# Side-chain swaps in an antibody Fv against phage T7 gp13

The target is probable scaffold protein gp13 from Escherichia phage T7.

Target sequence: MMTIRPTKSTDFEVFTPAHHDILEAKAAGIEPSFPDASECVTLSLYGFPLAIGGNCGDQCWFVTSDQVWRLSGKAKRKFRKLIMEYRDKMLEKYDTLWNYVWVGNTSHIRFLKTIGAVFHEEYTRDGQFQLFTITKGG

Starting Fv, numbered sequentially along each chain: VH: QVQLVQSGAEVKKPGASVKVSCKAFGYTFDDPLLHWVRQAPGQGLEWVGWIDLNNGETNYAQKFQGRVTMTRDTSISTAYMELSRLRSDDTAVYYCAREYDYEIGFAIWGQGTMVTVSS VL: DIQMTQSPSSVSASVGDRVTIACRASESISNFLNWYQQRPGKAPQLLIYAASKLQSGVPSRFSGSGSGTDFTLTINSLQPEDFATYYCQQLFDLDITFGGGTKLEIK

Predicted structure:
């Protein structure tokens, strides 16, 4: 069973971030860390975290497990469906969701496009991070 | 404390169907999944599938596709597994099991239901 | 389906011994692996989750290790109550499979 639930602190103990998300943190010059578990949600498969994410207002973020891309096609479609349901909940609260993504994280960029992200090439941060937005009606 | 209590032993002929029940006591269903696992005499554990007790969604192991149906009745906190077109190699103890509160692993098991298929 | 192969199928050991049980997955499952103990005539009980994490109430003589395809359950200082069959379980994808089991017999 794949579901989105409040994050438990034990999720951090078993979660293995995708390689590109680790590289993204390095490109930003930051040590990767999570906010407090009470501020996060976890997308899990039988209790195992596949993604951890959250929102700071209309700024959305998530980190994926390095295992997601090895799941079956059926499981990947379910993963995307759950992310889209979460997206739709957040769009009930905010007109636009946004964040920056590392330009080297090509798999993440491709995924974001499938859920309605629009990339704004004229807005970069440090030359390495590209703004995306997600809006209703998209 | 959460308990899963299953229906009693069944004896069936080949070609028949069997329906096993699993009733939850002392609970709230915080994690919606209920799994079914079987074990033939002297053999290992075999996952049959799960049902989502909130929305009725199911996922069956490929071996059981087309022969197994899982249902639930939330008004009496009971899940069911029905196996049709029984054959002698379906003789097994059938367990229901679940995760506790989205934690990893089947922490809560029923006592098992023996299903015997013989002519 | 991801196939789980356990070895040995049975092992005989004395109280106080260290016993190691292996589980191999047909493809990488990361740490998506649990271990169960089943005493004769009883339902299985969860011992280890996420390859190495001890379930609450499980004695510290039990430990798990491994990631990817190769996993190990270790029992240090074997006790008489450890006579049981041990199963690994993979939960990587939508379908769940168990290993064939390892029967531990106490001399």
């Amino acid at each position: 069973m794949m579901t989105i639930r409040p994050t438990k602190s034990t999720d951090f103990e078993v979660f293995t971030p995708a390689h590109h998300d680790i590289l993204e943190a390095k490109a930003a010059g930051i040590e990767p860390s999570f906010p407090d578990a009470s501020e996060c949600v976890t997308l899990s498969l039988y209790g195992f975290p596949l993604a951890i994410g959250g929102n700071c207002g209309d700024q959305c973020w998530f980190v994926t497990s390095d295992q997601v891309w090895r799941l079956s096609g059926k499981a990947k479609r379910k993963f995307r469906k759950l992310i889209m349901e979460y997206r739709d909940k957040m769009l009930e609260k905010y007109d636009t969701l946004w964040n920056y993504v590392w330009v080297g994280n090509t798999s993440h960029i491709r995924f974001l496009k499938t859920i309605g992200a629009v990339f704004h090439e004229e807005y970069t941060r440090d030359g390495q991070f590209q703004l995306f937005t997600i809006t209703k009606g998209g | 404390q959460v308990q899963l209590v299953q229906s009693g032993a069944e004896v069936k002929k080949p070609g028949a169907s069997v329906k096993v029940s699993c009733k939850a006591f002392g609970y709230t269903f915080d994690d919606p999944l209920l799994h079914w696992v079987r074990q033939a005499p002297g053999q290992g554990l075999e996952w049959v599938g799960w049902i989502d007790l909130n929305n009725g969604e199911t996922n069956y192991a490929q071996k059981f596709q087309g022969r197994v149906t899982m249902t639930r009745d939330t008004s009496i906190s009971t899940a069911y597994m029905e196996l049709s077109r029984l054959r002698s190699d379906d003789t097994a103890v059938y367990y229901c099991a679940r995760e506790y509160d989205y934690e990893i692993g089947f922490a809560i098991w029923g006592q098992g239901t023996m299903v015997t298929v013989s002519s | 389906d991801i196939q789980m192969t356990q070895s040995p199928s049975s092992v005989s050991a004395s109280v106080g011994d260290r016993v190691t049980i292996a589980c191999r997955a047909s493809e990488s499952i990361s740490n998506f692996l649990n271990w169960y103990q089943q005493r004769p005539g009883k339902a299985p009980q969860l011992l280890i989750y996420a390859a190495s994490k001890l379930q609450s109430g499980v004695p510290s003589r039990f430990s798990g290790s491994g990631s990817g395809t190769d996993f190990t359950l270790t029992i240090n200082s074997l006790q008489p109550e450890d006579f049981a069959t041990y199963y690994c379980q993979q939960l990587f994808d939508l379908d769940i499979t168990f290993g064939g089991g390892t029967k531990l017999e106490i001399k």

Every structure and binding outcome here comes from a computed prediction, and none from measurement.

## Step 1: VH E99M and VL S30A/N31I/L94D

The VH E99M and VL S30A/N31I/L94D variant is predicted to keep its affinity. VL L94, in CDR-L3, lies against target K74 and A75 and hydrogen-bonds through its backbone to target Y46 (residues without VH or VL are the target's). Aspartate instead forms a salt bridge with K78. In CDR-L1, VL A30 moves from Q67 to R70, and VL I31 leaves the V14 backbone for Q67. VH M99, in CDR-H3, only grazes Y46, as the glutamate does.

The pose shifts and VH H35 and VH W50 lose Y46, so gains and losses may cancel. The starting design remains the running best.

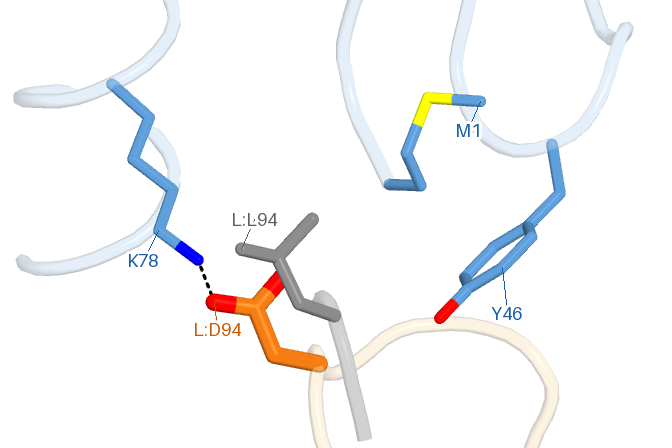
VL L94D near target M1, Y46 and K78, with the old binder laid onto the new pose, the old side chain gray, the new one orange and target residues blue. Only one of the repeated predictions is pictured each time, with dashes for its possible hydrogen bonds; the text goes by what most predictions agree on, which may be fewer bonds.

## Step 2: VH L33F/E103W

In this binder, VH L33F/E103W sharply reduces predicted binding. VH L33, in CDR-H1, rests on M1 and Y46, while VH E103, in CDR-H3, just brushes K8. The larger aromatic rings may not fit, but the variant has no reliable pose in which to check this. Neither swap is kept.

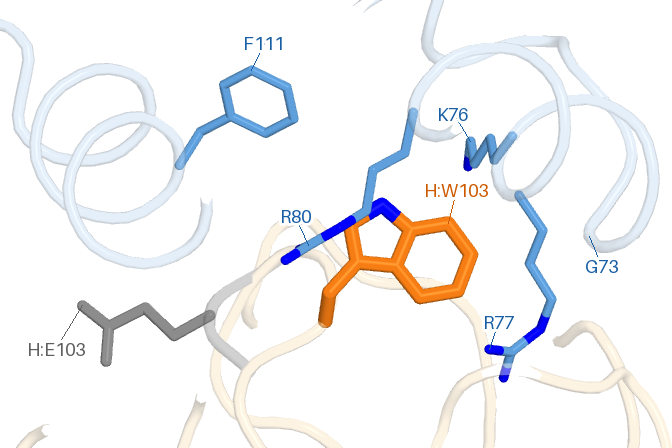
VH E103W with target G73, K76, R77, R80 and F111, the old binder laid onto the new pose.

## Step 3: VL N31I/F92L

Engineered into the running best, VL N31I/F92L is expected to preserve binding. VL I31 replaces a hydrogen bond to the V14 backbone with nonpolar contact to the same residue. In CDR-L3, VL F92 covers Q67, R70 and L71, which the smaller leucine only skims. New contacts elsewhere, including a salt bridge from VL E27 to R70, may compensate. The running best is unchanged.

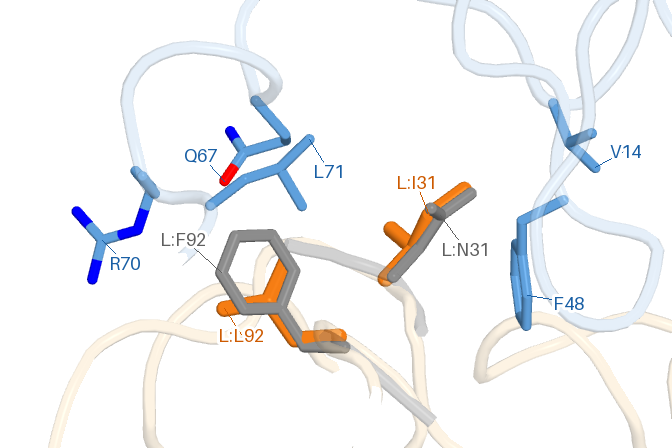
VL N31I/F92L beside target V14, F48, Q67, R70 and L71.

## Step 4: VH W50I and VL F32I

The predicted verdict on VH W50I with VL F32I is worse binding. In CDR-H2, VH I50 still touches M1 and Y46 but lacks the indole NH to hydrogen-bond with Y46. In CDR-L1, VL I32 keeps F48 and loses L50. Both swaps trade a broad ring for a smaller branched group, and either could be responsible. Both are dropped.

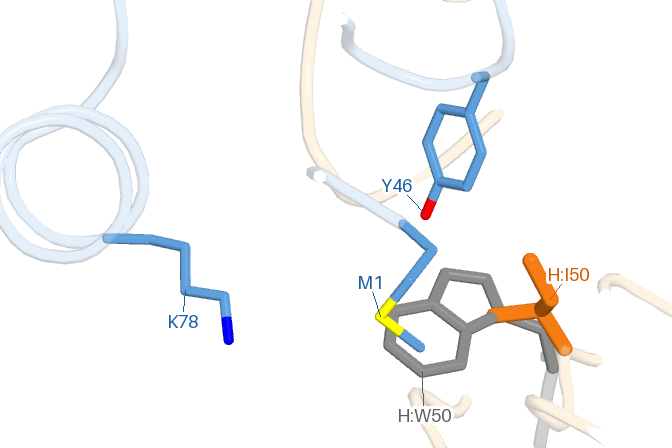
VH W50I beside target M1, Y46 and K78.

## Step 5: VH I104Q and VL I29W

Modelled binding with VH I104Q and VL I29W worsens greatly. VH I104, in CDR-H3, sits on G47 and F48, a nonpolar surface that probably suits an amide poorly. VL I29, in CDR-L1, hardly reaches R70, and tryptophan could crowd its own loop. With no trustworthy pose, both ideas remain guesses, and the running best stands.

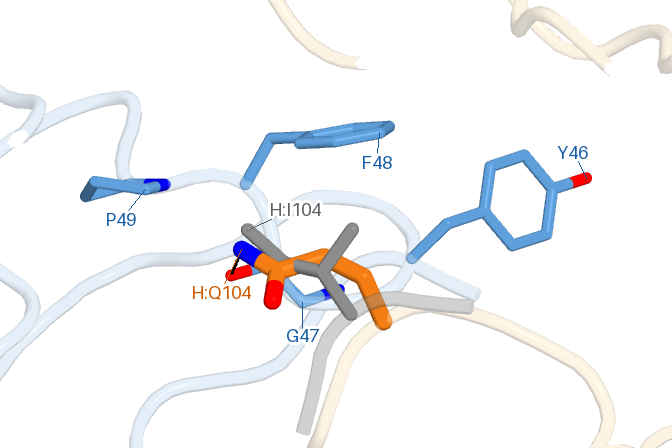
VH I104Q near target Y46, G47, F48 and P49.

## Step 6: VH E99M and VL S30A/N31I/F92L

After VH E99M and VL S30A/N31I/F92L, the binder is predicted to hold the target more loosely than the running best does. The pose shifts, placing VH M99 on Y46, VL A30 on R70, VL I31 on Q67 and VL L92 on A75. As in step 1, VH H35 and VH W50 lose Y46, but here there is no VL D94 to pair with K78, which may leave the loss uncompensated. The set is discarded.

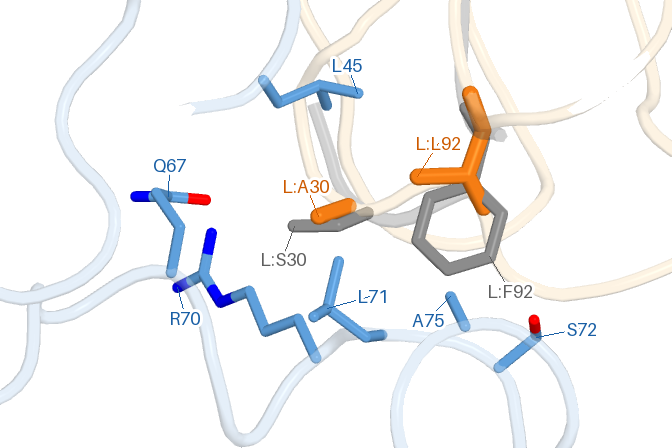
VL S30A/F92L near target Q67, R70, L71 and A75, the old binder laid onto the new pose.

## Step 7: VH E99M and VL N31I/F92L/L94D

The VH E99M and VL N31I/F92L/L94D variant gains predicted affinity. In a shifted pose, VH M99 lays an uncharged, flexible chain against Y46, VL I31 meets Q67, and VL L92 settles on nonpolar L71 and A75. VL D94 pairs with K78, which VH E57 releases. VH W50 loses Y46, but VH Y102, in CDR-H3, gains hydrogen bonds to T10 and the D11 backbone.

Each swap has already appeared without a gain, so the benefit seems to lie in the combination. All four enter the running best.

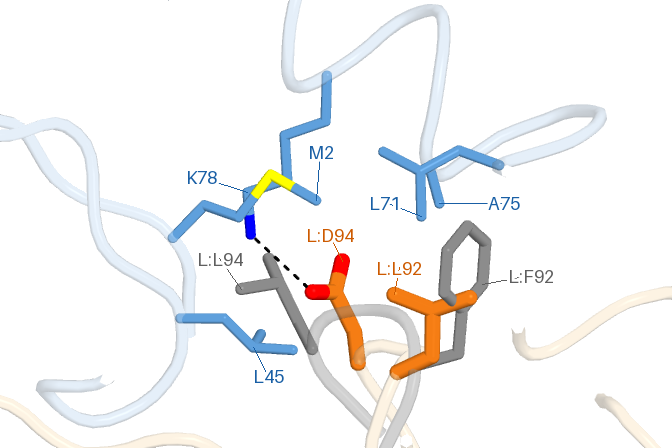
VL F92L/L94D near target L45, L71, A75 and K78, the old binder laid onto the new pose.

## Step 8: VH W50S/I104V

In this binder, VH W50S/I104V severely reduces computed binding. In the running best, VH W50 covers M1 and VH I104 touches L45 and Y46. Serine removes the whole ring and valine shortens the branch, so lost nonpolar surface is a plausible cause, although the variant cannot be placed reliably. Neither swap is carried forward.

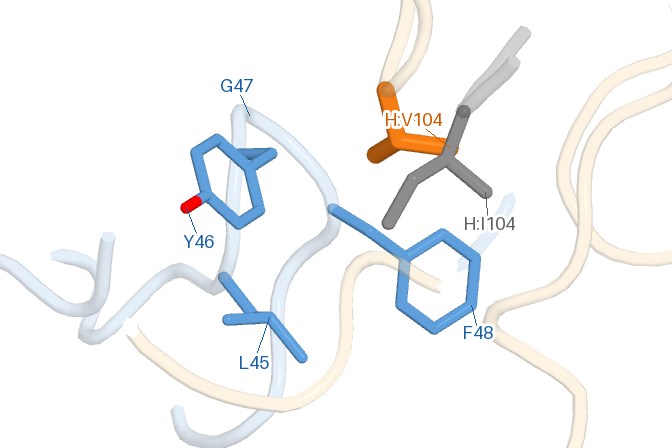
VH I104V near target L45, Y46, G47 and F48.

## Step 9: VH D30T/L33P/N54S/N55D

Built into the running best, VH D30T/L33P/N54S/N55D is predicted to loosen binding greatly. VH D30, in CDR-H1, only grazes K8, and VH N54 and VH N55, in CDR-H2, make no lasting contact. Suspicion therefore falls on VH L33P, which removes the leucine from M1 and Y46 and could distort the loop backbone. The new pose is too uncertain to confirm this, and the set is dropped.

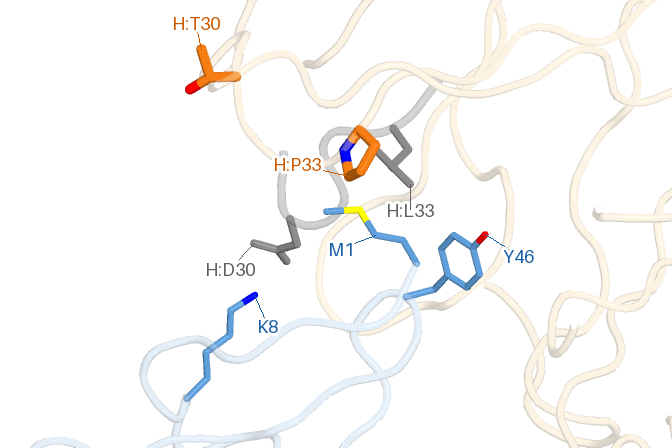
VH D30T/L33P near target M1, K8 and Y46.

## Step 10: VH D101E and VL S30A

The computed verdict on VH D101E with VL S30A is steady binding. VL A30 gives up serine's hydrogen bond to the Q67 backbone but bonds backbone to backbone with R70, and its CDR-L1 neighbors gain contacts. In CDR-H3, VH E101 loses the aspartate's salt bridge to K8, and VH Y102 loses its hydrogen bonds. One loop appears to gain what the other loses, and the running best stays.

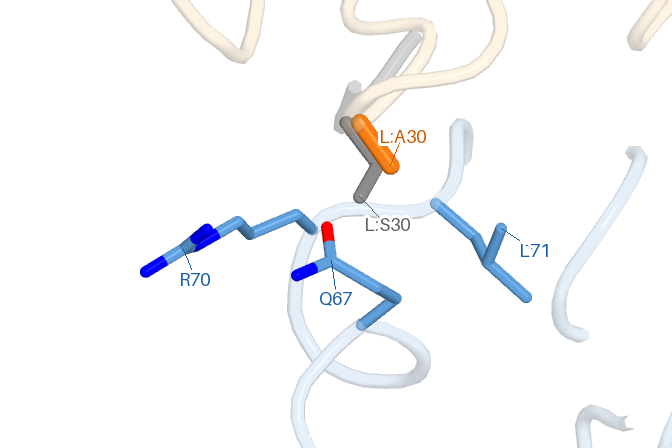
VL S30A beside target Q67, R70 and L71.

## Step 11: VH L33D and VL I31N

Predicted binding with VH L33D and VL I31N worsens sharply. Both replace a hydrocarbon side chain with a polar one, the first at M1 and Y46 and the second at Q67. Burying a carboxylate against methionine and a tyrosine ring is likely to be costly, though no dependable pose emerges. Both swaps are rejected.

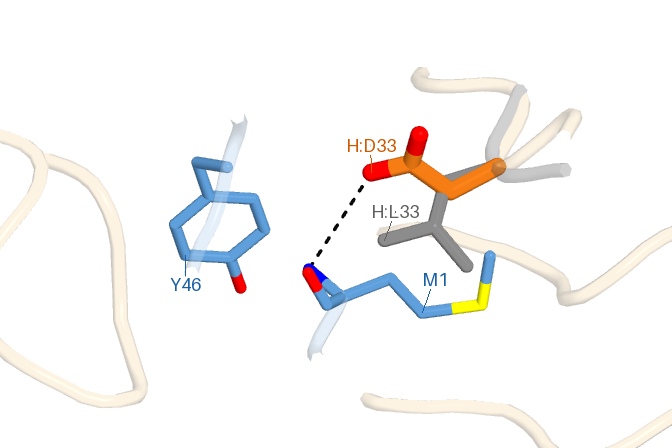
VH L33D near target M1 and Y46, the old binder laid onto the new pose.

## Step 12: VH H35M/Y102S and VL S28Q/L91W

After VH H35M/Y102S and VL S28Q/L91W, the binder is expected to hold on far more loosely than the running best does. VH Y102 hydrogen-bonds to T10 and D11 and lies against V14, G47 and P49, a span serine cannot cover. VL S28 bonds to R70 and S72, VL L91 rests on Y46, and VH H35 lightly touches Y46. With so much disturbed and the pose unresolved, no single swap can be blamed, and none is kept.

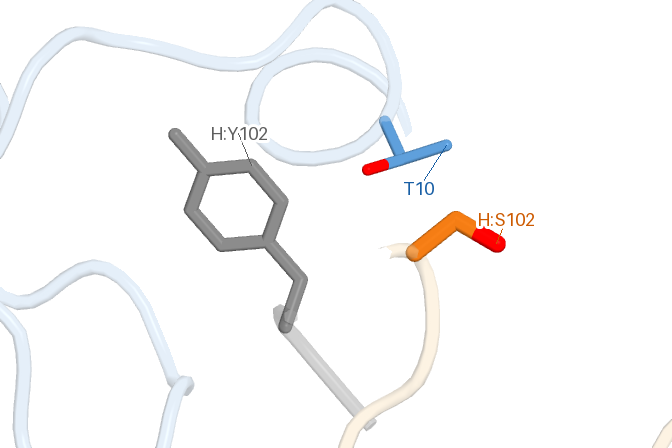
VH Y102S with target T10, the old binder laid onto the new pose.

## Step 13: VH D30T and VL S30A

The VH D30T and VL S30A variant is predicted to gain affinity. VL A30 nestles against Q67 and R70 and again bonds to the R70 backbone. VL S28 gains a similar bond with S72, VL I31 reaches F48, and VL F32 reaches L71. VH T30 gives up a faint contact with K8 and has no steady partner.

The CDR-L1 gains repeat those of step 10, but this time VH D101 and VH Y102 keep their polar contacts, which may explain the difference. Both swaps join the running best.

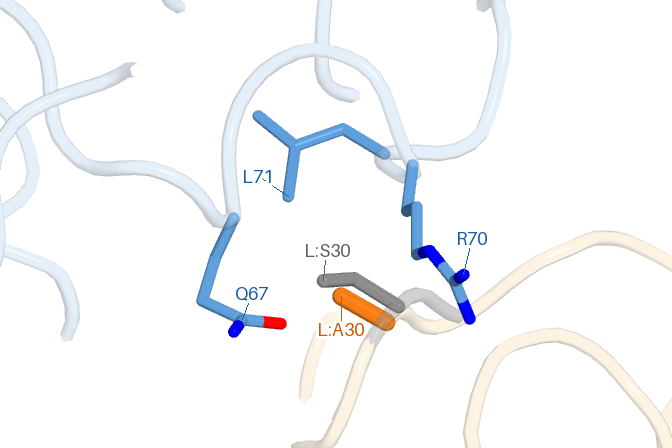
VL S30A with target Q67, R70 and L71.

## Step 14: VH D101E and VL I31M

In this binder, VH D101E with VL I31M boosts predicted binding. VL M31 retains F48 and Q67 and adds a hydrogen bond from its backbone to Q67, perhaps because an unbranched side chain lets the loop settle closer. Framework residue VL S67 gains a bond to R70, and VL L92 reaches L45. Unlike in step 10, VH E101 maintains the K8 salt bridge. The credit cannot be divided, and both swaps are carried forward.

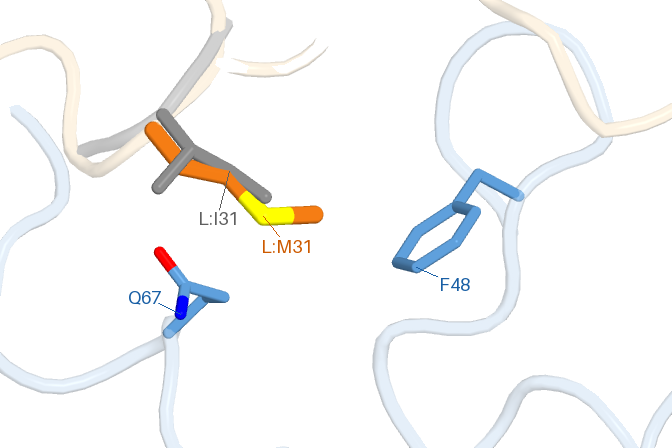
VL I31M beside target F48 and Q67.

## Step 15: VH E101D and VL A30S

Introduced into the running best, VH E101D and VL A30S greatly loosen modelled binding. The shorter VH D101 loses K8. VL S30 bonds to the Q67 backbone but gives up R70, and neighboring backbone bonds to S72 and Q67 disappear too. Both residues served in earlier running bests, so their cost here probably depends on the surrounding sequence. Neither reversal is kept.

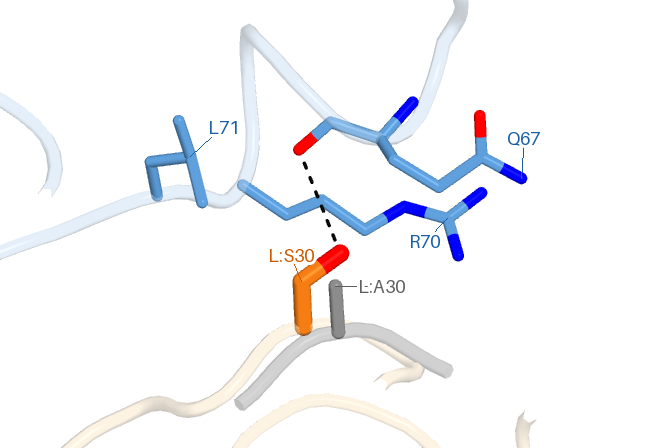
VL A30S beside target Q67, R70 and L71.

## Step 16: VH M99L/I104M and VL A30Q/L92V

For VH M99L/I104M with VL A30Q/L92V, the predicted verdict is much worse binding. Glutamine may be too large where VL A30 meets Q67 and R70, and valine too short to span L45, L71 and A75 as VL L92 does. The VH swaps both reshape side chains beside Y46. No credible pose separates these possibilities, and the running best stands.

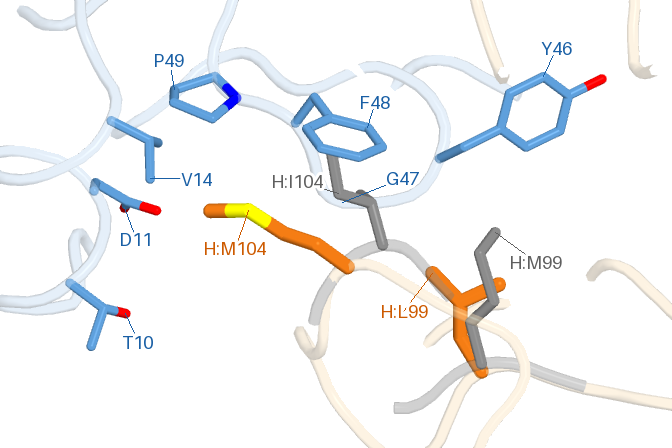
VH M99L/I104M near target V14, Y46, G47, F48 and P49, the old binder laid onto the new pose.

## Step 17: VH Y102L and VL L92V

Computed binding with VH Y102L and VL L92V worsens. Lacking both ring and hydroxyl, VH L102 loses the tyrosine's hydrogen bonds and touches only T10. VL V92 keeps L71 but falls short of L45 and A75. Both sites lose contact, so both may contribute, and the pair is dropped.

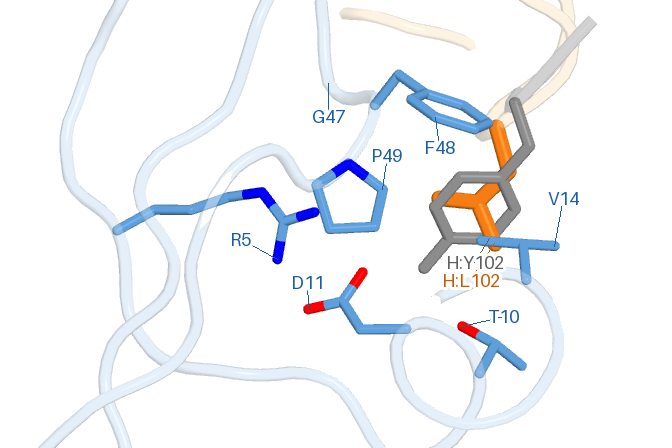
VH Y102L among target T10, D11, V14, G47 and P49.

## Step 18: VH M99L/Y100R

After VH M99L/Y100R, the binder is predicted to hold on about as tightly as the running best does. VH L99 makes lighter contact with Y46 than methionine, and neither VH Y100 nor VH R100 engages the target steadily. Gains elsewhere, such as a hydrogen bond from VH E101 to T10, may balance the loss. The swaps are not adopted.

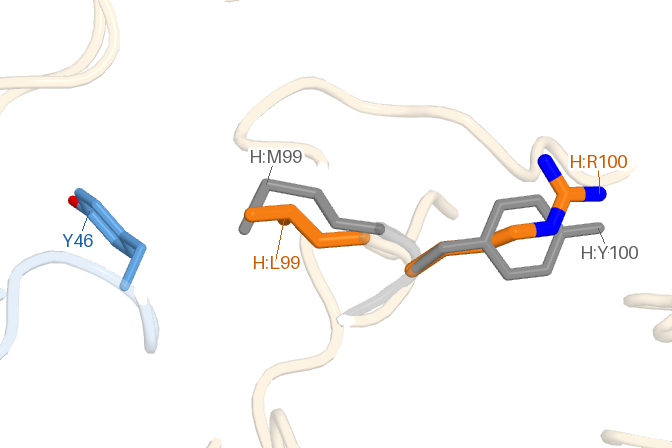
VH M99L/Y100R near target Y46.

## Step 19: VH L33D/M99L/E101D and VL A30S

The VH L33D/M99L/E101D and VL A30S variant loses much of its predicted affinity. VH D33 keeps M1 but loses Y46, which VH L99 still contacts. VH D101 merely brushes K8, VL S30 trades the backbone bond with R70 for a hydrogen bond to Q67, and VH Y102 comes off T10. These losses probably add up, and a new salt bridge from VH D31 to R5 does not rescue the variant. The set is discarded.

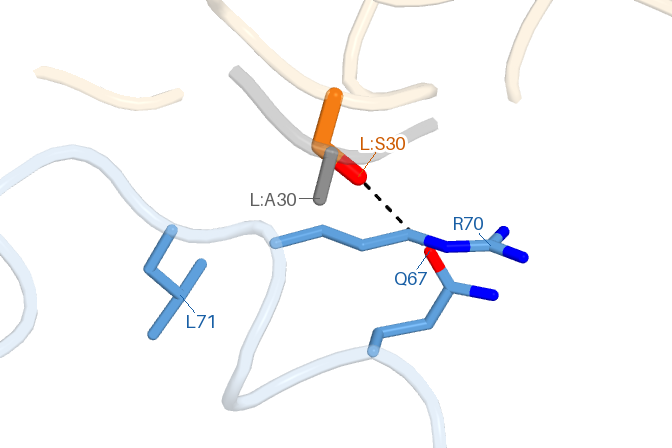
VL A30S with target Q67, R70 and L71.

## The overall best design

The best design comes from step 14 and carries VH D30T/E99M/D101E and VL S30A/N31M/F92L/L94D. It is predicted to bind far better than the start, with a confidently modelled interface.

Final sequence: VH: QVQLVQSGAEVKKPGASVKVSCKAFGYTFTDPLLHWVRQAPGQGLEWVGWIDLNNGETNYAQKFQGRVTMTRDTSISTAYMELSRLRSDDTAVYYCARMYEYEIGFAIWGQGTMVTVSS VL: DIQMTQSPSSVSASVGDRVTIACRASESIAMFLNWYQQRPGKAPQLLIYAASKLQSGVPSRFSGSGSGTDFTLTINSLQPEDFATYYCQQLLDDDITFGGGTKLEIK

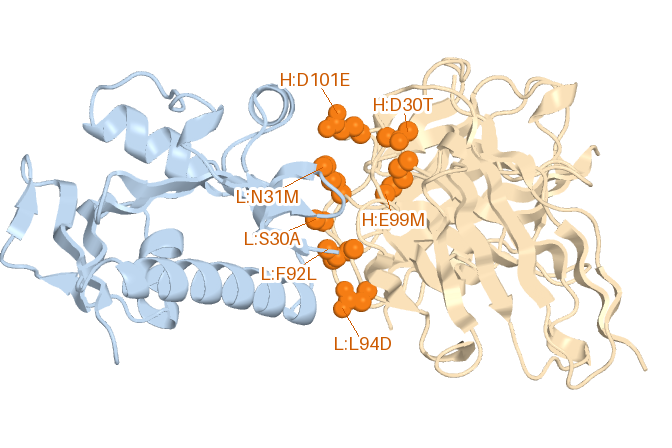
The final complex, with the target pale blue, the binder pale orange and side chains that differ from the start as orange spheres.

## What gp13 wants from a binder

The predictions favor nonpolar cover for the target stretch from L45 to L50. VH L33, VH M99 and VL L91 surround Y46, with VH W50 on nearby M1. VL M31 and VL F32 cover F48, and VL L92 spans L45, L71 and A75.

Around that patch, they favor a tyrosine at VH 102 for both packing and hydrogen bonds at T10 and D11. Acidic side chains face the lysines: VH E101 with K8, VL D93 with K74 and VL D94 with K78. In the final pose, small residues at VL 28 and VL 30, with alanine at the latter, appear to let CDR-L1 pair with the backbone of R70 and S72.

The predictions disfavor variants with aspartate, proline or phenylalanine at VH 33, those that lose the rings at VH 50, VH 102 or VL 32, and those that replace VH I104 or shorten VL L92 to valine. Every swap is tested alongside others, so these preferences are best read as properties of combinations, to be checked again whenever the pose moves.